Recognition of endonuclease MutS2 by a designed nanobody

The nanobody covers a surface of endonuclease MutS2 formed by the opening strand of the chain shown, a neighbouring helix and the loop that follows it. All structures and outcomes described here come from computation, with no experiment behind them.

Target sequence: MKVEIDIHGLTEQMAIKTLEKFIVSCDKSISEIVVIHGYHGGNALKDMVRNPNKLRSKKIRKRKLSLNQGETILQLY

Starting nanobody: QVQLQESGGGLVQPGGSLRLSCAASGLISGLNFMSWYRQAPGKERELVATTSMISPNPQYADSVKGRFTISRDNAKNTVSLQMNSLKPEDTAVYYCNLLDLGEDEPEQYWGQGTQVTVSS

Structure prediction before any mutation:
Amino acid sequence: MKVEIDIHGLTEQMAIKTLEKFIVSCDKSISEIVVIHGYHGGNALKDMVRNPNKLRSKKIRKRKLSLNQGETILQLY
Amino acid sequence: QVQLQESGGGLVQPGGSLRLSCAASGLISGLNFMSWYRQAPGKERELVATTSMISPNPQYADSVKGRFTISRDNAKNTVSLQMNSLKPEDTAVYYCNLLDLGEDEPEQYWGQGTQVTVSS
């Protein structure tokens, strides 16, 4: 199942913590997370979500880039 | 501590409808998801539907899309699942779930479950 989480409007630090807590809590029936981060107000959240050194998790299999620059898809194990 | 109480399960014929309800009591942050899971005998638990204050749209398992509708009353901290066009494969124990992301650690709460049986 694919689920969405909207982090735009959060600080980068809060977004990292919120995403880490959400990812660790995902049931195995959740296969993908659509992270809605935006891009018009800056790229800090987009760059963080797409950077494995900033958003770290062993549950992330792949960070799928999208033509929609306002979102990133995290594929989970 | 948050407590969840489900209601609305029962026995229904194929093609019938049921409405499940779940009331949450206790302190809940604004960073939360309320969800319905189900578990059929001999199968693993699966997410059916989810809604949150931090997601723009409800999300559904492919097997229930167009038949089930999740809705939430934030004033009452109540989530409902309208289940239409029920099929025998929808037979399961349905669990309400709350995931609260507002604390240092994620907090997850489960209801006791309500049985849904779809049989002729």

Numbering runs sequentially along each chain and follows no antibody scheme. The target's strand, M1 to D6, meets mainly the binder's CDR2 loop. Its helix presents K21, F22 and S25 to CDR3, and its loop, D27 to I30, lies against the framework.

The first mutant is F33K/T50L/I54N. Binder F33 rests on target I5 and F22, T50 on target V3, and I54 on target I5, with a backbone hydrogen bond to D6. The mutant scores far below the starting design. No reliable complex is predicted, and the loss cannot be divided among the changes.

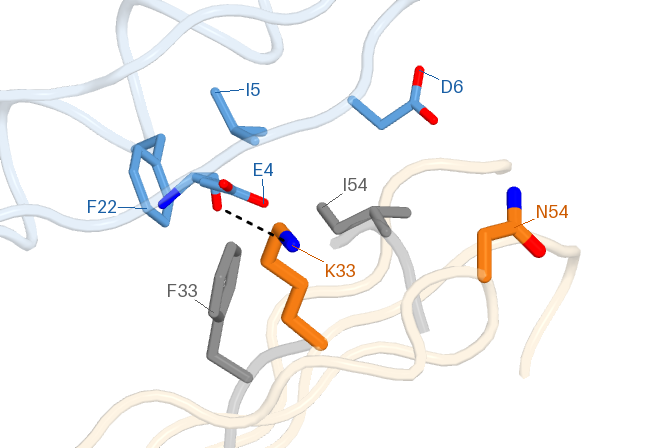
F33K and I54N near target E4, I5, D6 and F22, with old side chains gray, new ones orange and target residues blue. The close-ups each come from a single predicted structure, whose polar contacts are dashed; the text goes by what most predictions agree on, which may be fewer bonds.

E103G removes a CDR3 side chain where the backbone hydrogen-bonds to target K21. It scores above the starting design and becomes the best design so far. The bond persists, so the contacts do not explain the gain; glycine may let the loop turn more easily.

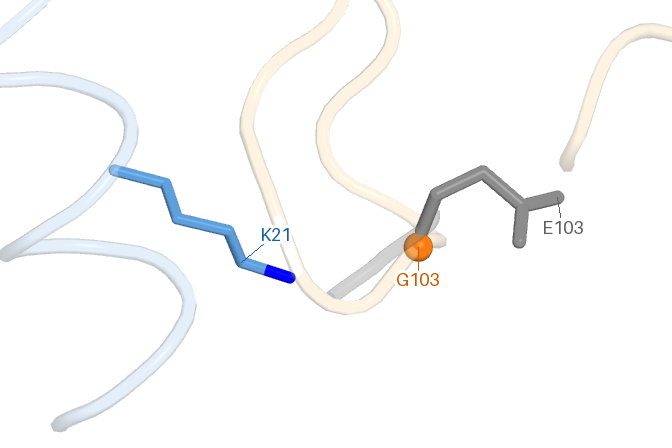
E103G beside target K21.

Q59Y replaces a CDR2 glutamine lying against target V3 and E4. By the score it is far inferior to the best design so far. The binder cannot be placed with confidence, perhaps because a rigid ring fits poorly against the strand.

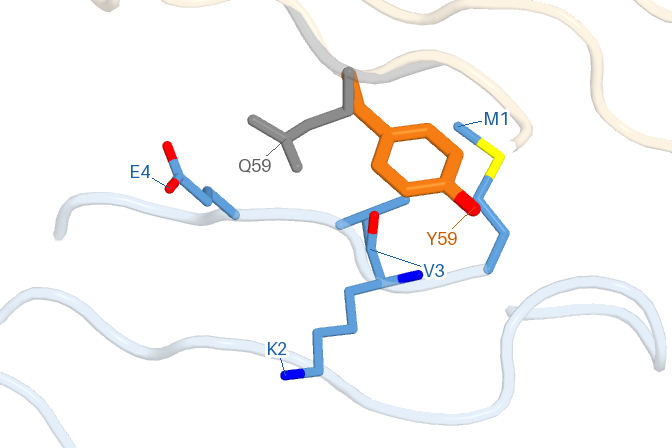
Q59Y, laid onto the earlier pose, near target M1 to E4.

F33L/G102D alters the ring resting on target I5 and F22 and a glycine that grazes target K21. The pair scores far below the best design so far and yields no dependable pose. Either lost aromatic packing or a stiffer CDR3 could be responsible.

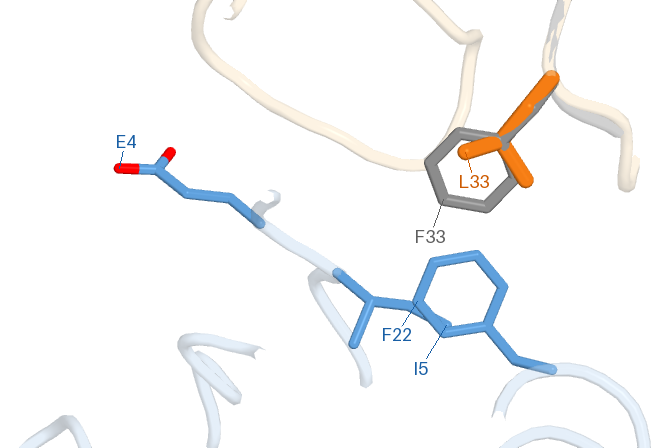
F33L near target E4, I5 and F22.

In Q59E/L99V/E105G, the original glutamine touches target V3 and E4, the leucine F22 and S25, and the glutamate only brushes K21. The score falls far below that of the best design so far. Binder E59 contacts target M1 to V3 but brings a like charge near E4, while binder V99 keeps S25 and loses F22. Repulsion and poorer packing probably both contribute.

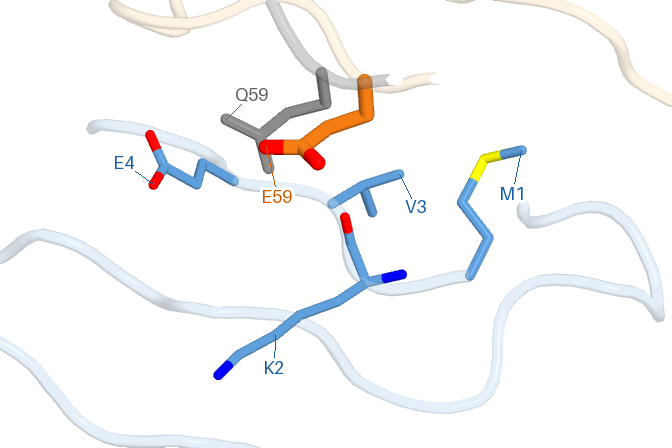
Q59E alongside target M1 to E4.

L99F enlarges the CDR3 leucine seated on target F22 and S25. This mutant is far inferior by the score, and its placement is uncertain. The space against the helix may be unable to take a ring.

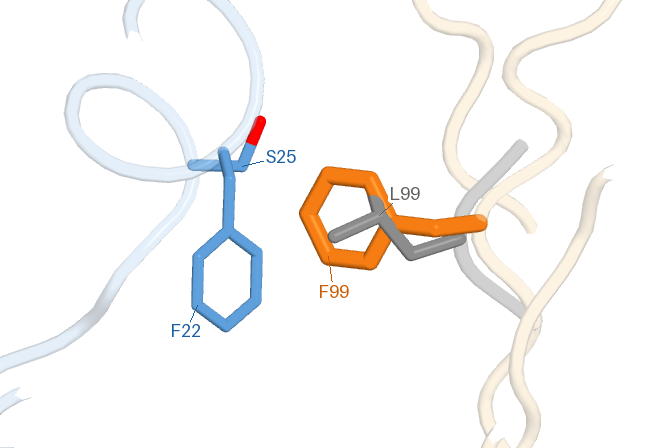
L99F, superimposed on the earlier pose, with target F22 and S25.

G103V adds a branched side chain where the backbone bonds to target K21. It scores far below the glycine version. The bond survives, but nearby binder L101 loses a contact with target T18, suggesting that valine shifts the loop.

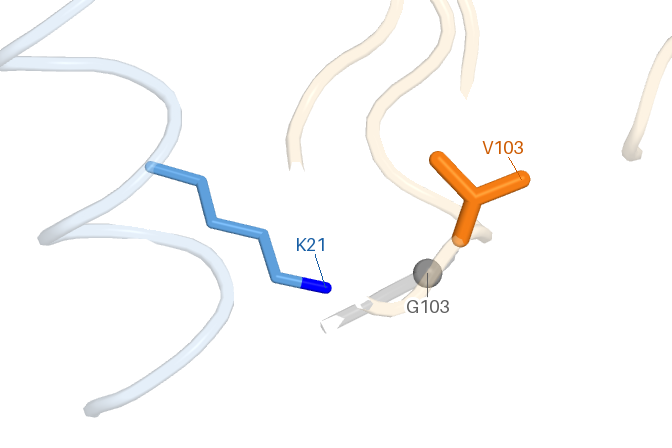
G103V beside target K21.

T50D puts an acid in place of the CDR2 threonine touching target V3. The score ranks it far below the best design so far. Aspartate still meets V3, while binder I54 loses its packing on target I5. Shielding a charge from water against a nonpolar side chain is the likely cost.

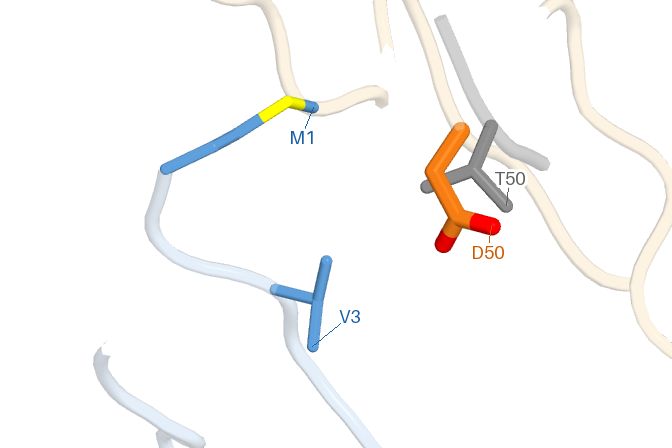
T50D near target M1 and V3.

F33K, now alone, replaces the CDR1 ring that spans target I5 and F22. It is far inferior by the score, with no trustworthy complex. This change therefore suffices for a large loss, presumably because a charged, flexible lysine suits that hydrophobic patch poorly.

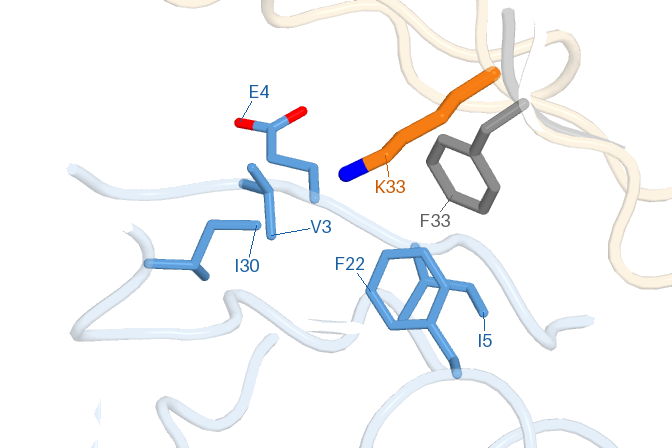
F33K among target V3, E4, I5, F22 and I30.

F33Y/I54L adds a hydroxyl to the same ring and reshapes the CDR2 side chain on target I5. The mutant scores above the best design so far, and both changes join E103G. Binder Y33 stays on target F22 and hydrogen-bonds to the backbone of E4. Binder L54 covers target I5 and makes the backbone bond to D6 also seen at the start. Tyrosine plausibly helps by adding a polar anchor to aromatic packing, although neither change is tested alone.

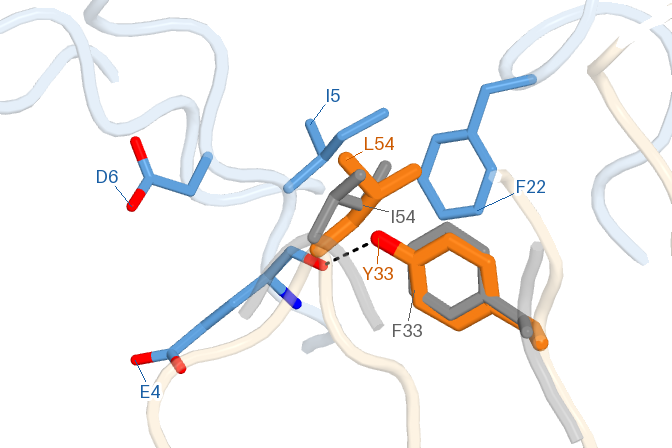
F33Y and I54L with target E4, I5, D6 and F22.

S55R/Q59W/L101I involves both strand and helix. Binder S55 and Q59 hydrogen-bond to target E4, with Q59 also touching V3, and binder L101 lies on target K21 and F22. The combination scores far below the best design so far. No pose is reliable enough to interpret, though a ring at position 59 recalls Q59Y.

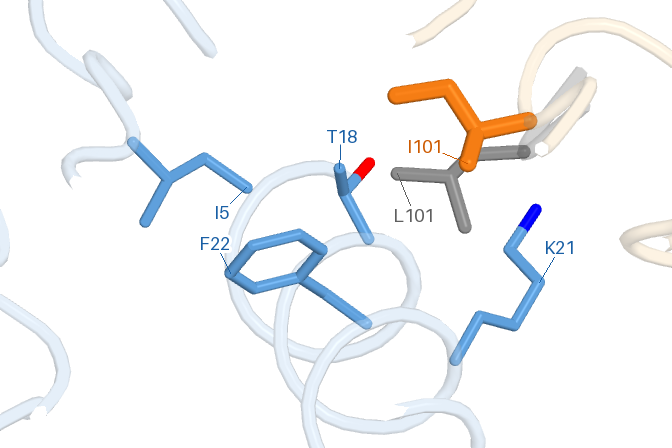
L101I, placed on the earlier pose, near target I5, T18, K21 and F22.

Q108H changes a CDR3 glutamine that scarcely reaches target S25. It scores about level with the best design so far and is not kept. Histidine rests on S25 and bonds to its backbone, while binder Y37 loses contact with target D27; the effects may cancel.

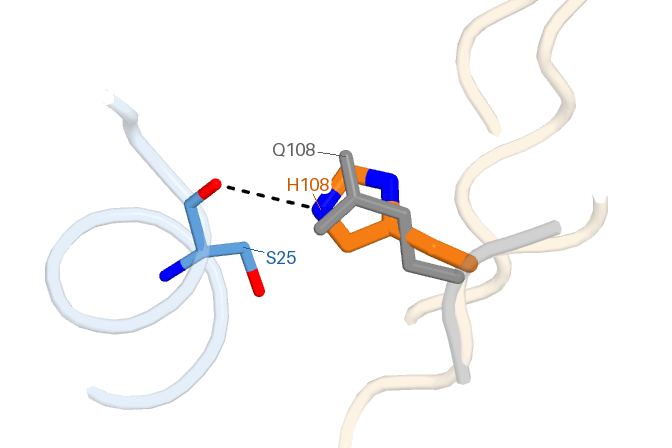
Q108H beside target S25.

L54E/D104E/P106R replaces the leucine at target I5 and D6, an aspartate just reaching target K21, and a proline pressed against that lysine. By the score the result is far inferior, and no convincing pose emerges. Putting charges at nonpolar contact points is a plausible cause.

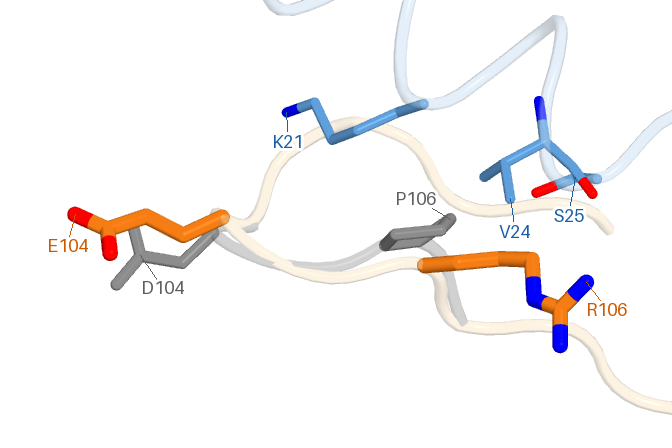
P106R and D104E, laid onto the earlier pose, near target K21, V24 and S25.

In L31M/P56R/N57T, the old leucine has no lasting target contact, the proline sits on target E4 and I36, and the asparagine skims E4. This mutant is superior by the score, and all three changes are carried forward. Binder M31 reaches target T18, while T57 remains marginal. Binder R56 retains the proline's packing and adds a backbone hydrogen bond to target E4 and salt bridges with E4 and E71. Complementing this acidic patch probably helps, though methionine may share the credit.

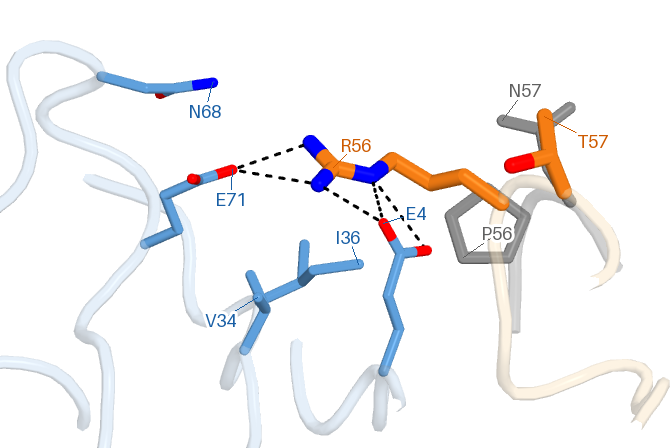
P56R and N57T near target E4, I36 and E71.

G103W puts the largest side chain on the residue whose backbone bonds to target K21. It scores far below the best design so far. The listed contacts are unchanged, but glycine's advantage over glutamate, valine and tryptophan points to a preference of the loop itself.

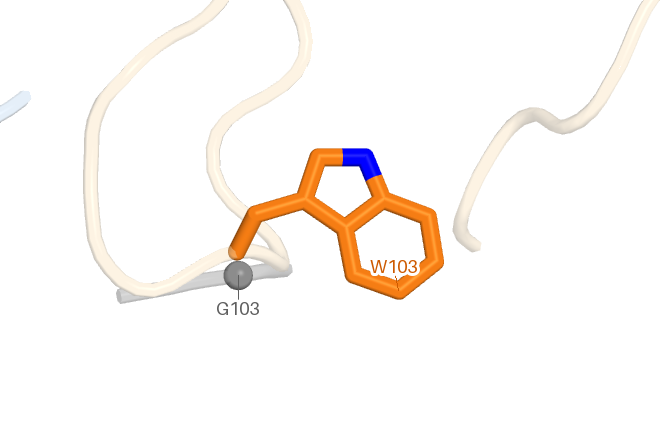
G103W, with no target residue near enough to be drawn.

Y33F/R56S/G102L removes the hydroxyl bonded to target E4, the arginine paired with target E4 and E71, and a glycine at the edge of target K21. The mutant is inferior by the score. Binder F33 again covers target I5 and F22, and S56 hydrogen-bonds to E4 without the salt bridges or the I36 contact. Those losses could explain the decline, but no change is isolated.

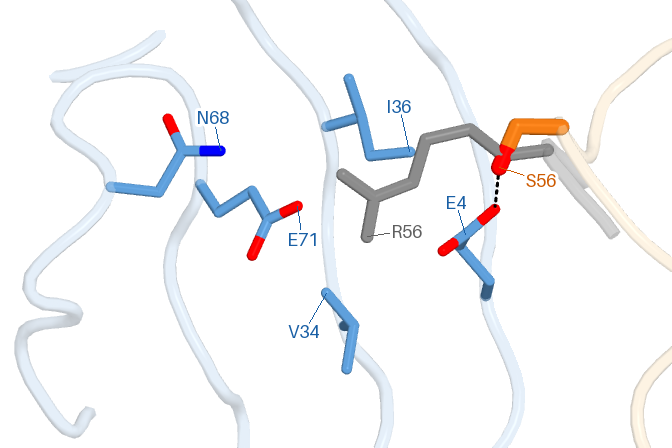
R56S near target E4, I36 and E71.

L99N/P106E introduces polar groups where leucine meets target F22 and S25 and proline meets target K21. Its score lies far below that of the best design so far. Binder E106 contacts K21 and S25, but N99 hardly reaches S25 and leaves F22. As with valine there, uncovering the target's ring is a likely penalty.

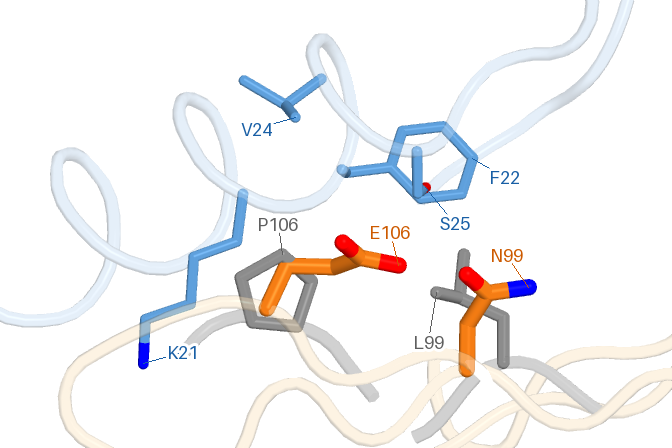
L99N and P106E with target K21, F22, V24 and S25.

P106Q changes only the proline on target K21. It proves far inferior by the score. Glutamine makes no stable target contact, and a new salt bridge from binder D104 to target K17 does not compensate. Proline probably both supplies packing and holds CDR3 in shape.

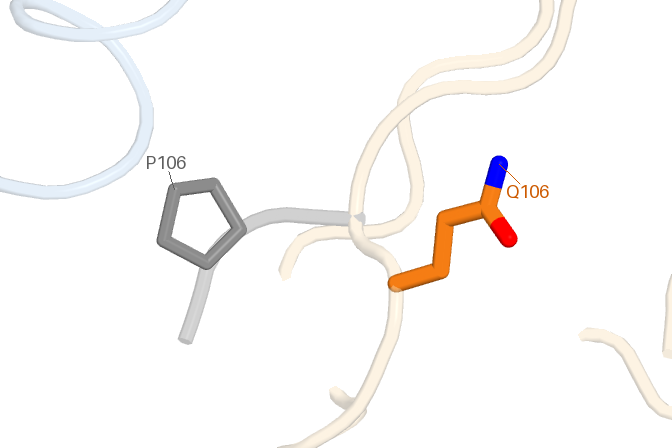
P106Q, with the old binder laid onto the new pose and no target residue near enough to show.

S55E/R56W replaces the serine bonded to target E4 and the arginine bridging target E4 and E71. The mutant scores far below the best design so far. Binder E55 bonds to the backbone of target D6 but sits near the like charge of E4. Binder W56 finds no steady partner, and L54 loses its hold on target I5 and D6. Turning this segment from positive to negative appears to unseat it from the acidic strand.

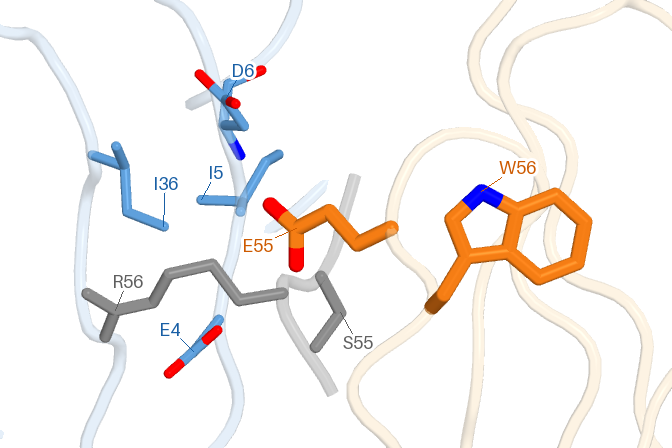
S55E and R56W near target E4, I5, D6 and I36, with the old binder laid onto the new pose.

The best design overall carries L31M/F33Y/I54L/P56R/N57T/E103G. It scores far above the starting nanobody, and its interface is predicted with confidence.

Final sequence: QVQLQESGGGLVQPGGSLRLSCAASGLISGMNYMSWYRQAPGKERELVATTSMLSRTPQYADSVKGRFTISRDNAKNTVSLQMNSLKPEDTAVYYCNLLDLGGDEPEQYWGQGTQVTVSS

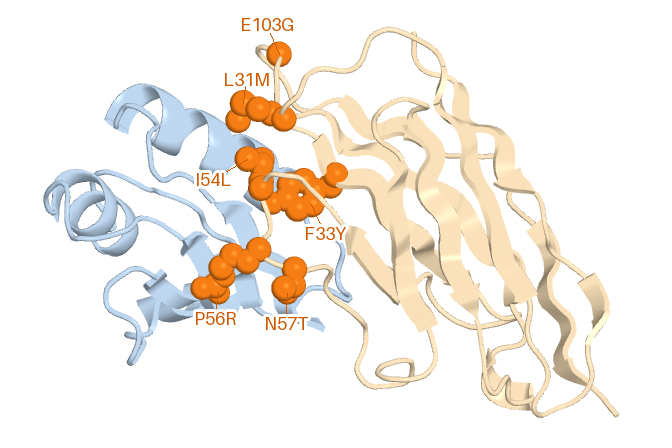
The final complex, with the target pale blue, the binder pale orange and side chains that differ from the start as orange spheres.

The predictions favor a binder that covers the nonpolar surface between strand and helix and complements the acids beside it. On the strand side, that means an aromatic residue at binder position 33, with tyrosine reaching both target F22 and the E4 backbone, and an aliphatic residue at 54 over target I5. It also means serine at 55 and glutamine at 59 against target E4, and arginine at 56 for target E4 and E71. Along the helix, the favored binder has leucines at 99 and 101 on target F22, with glycine at 103 and proline at 106 next to target K21. Support for positions 31, 54, 55, 56 and 101 comes only from combined changes, and framework E44 and L47 hold the target's loop but are never varied.

The predictions disfavor charges at binder positions 33 and 50, acids near target E4, rings at 59 and 99, and any of the side chains tried at 103.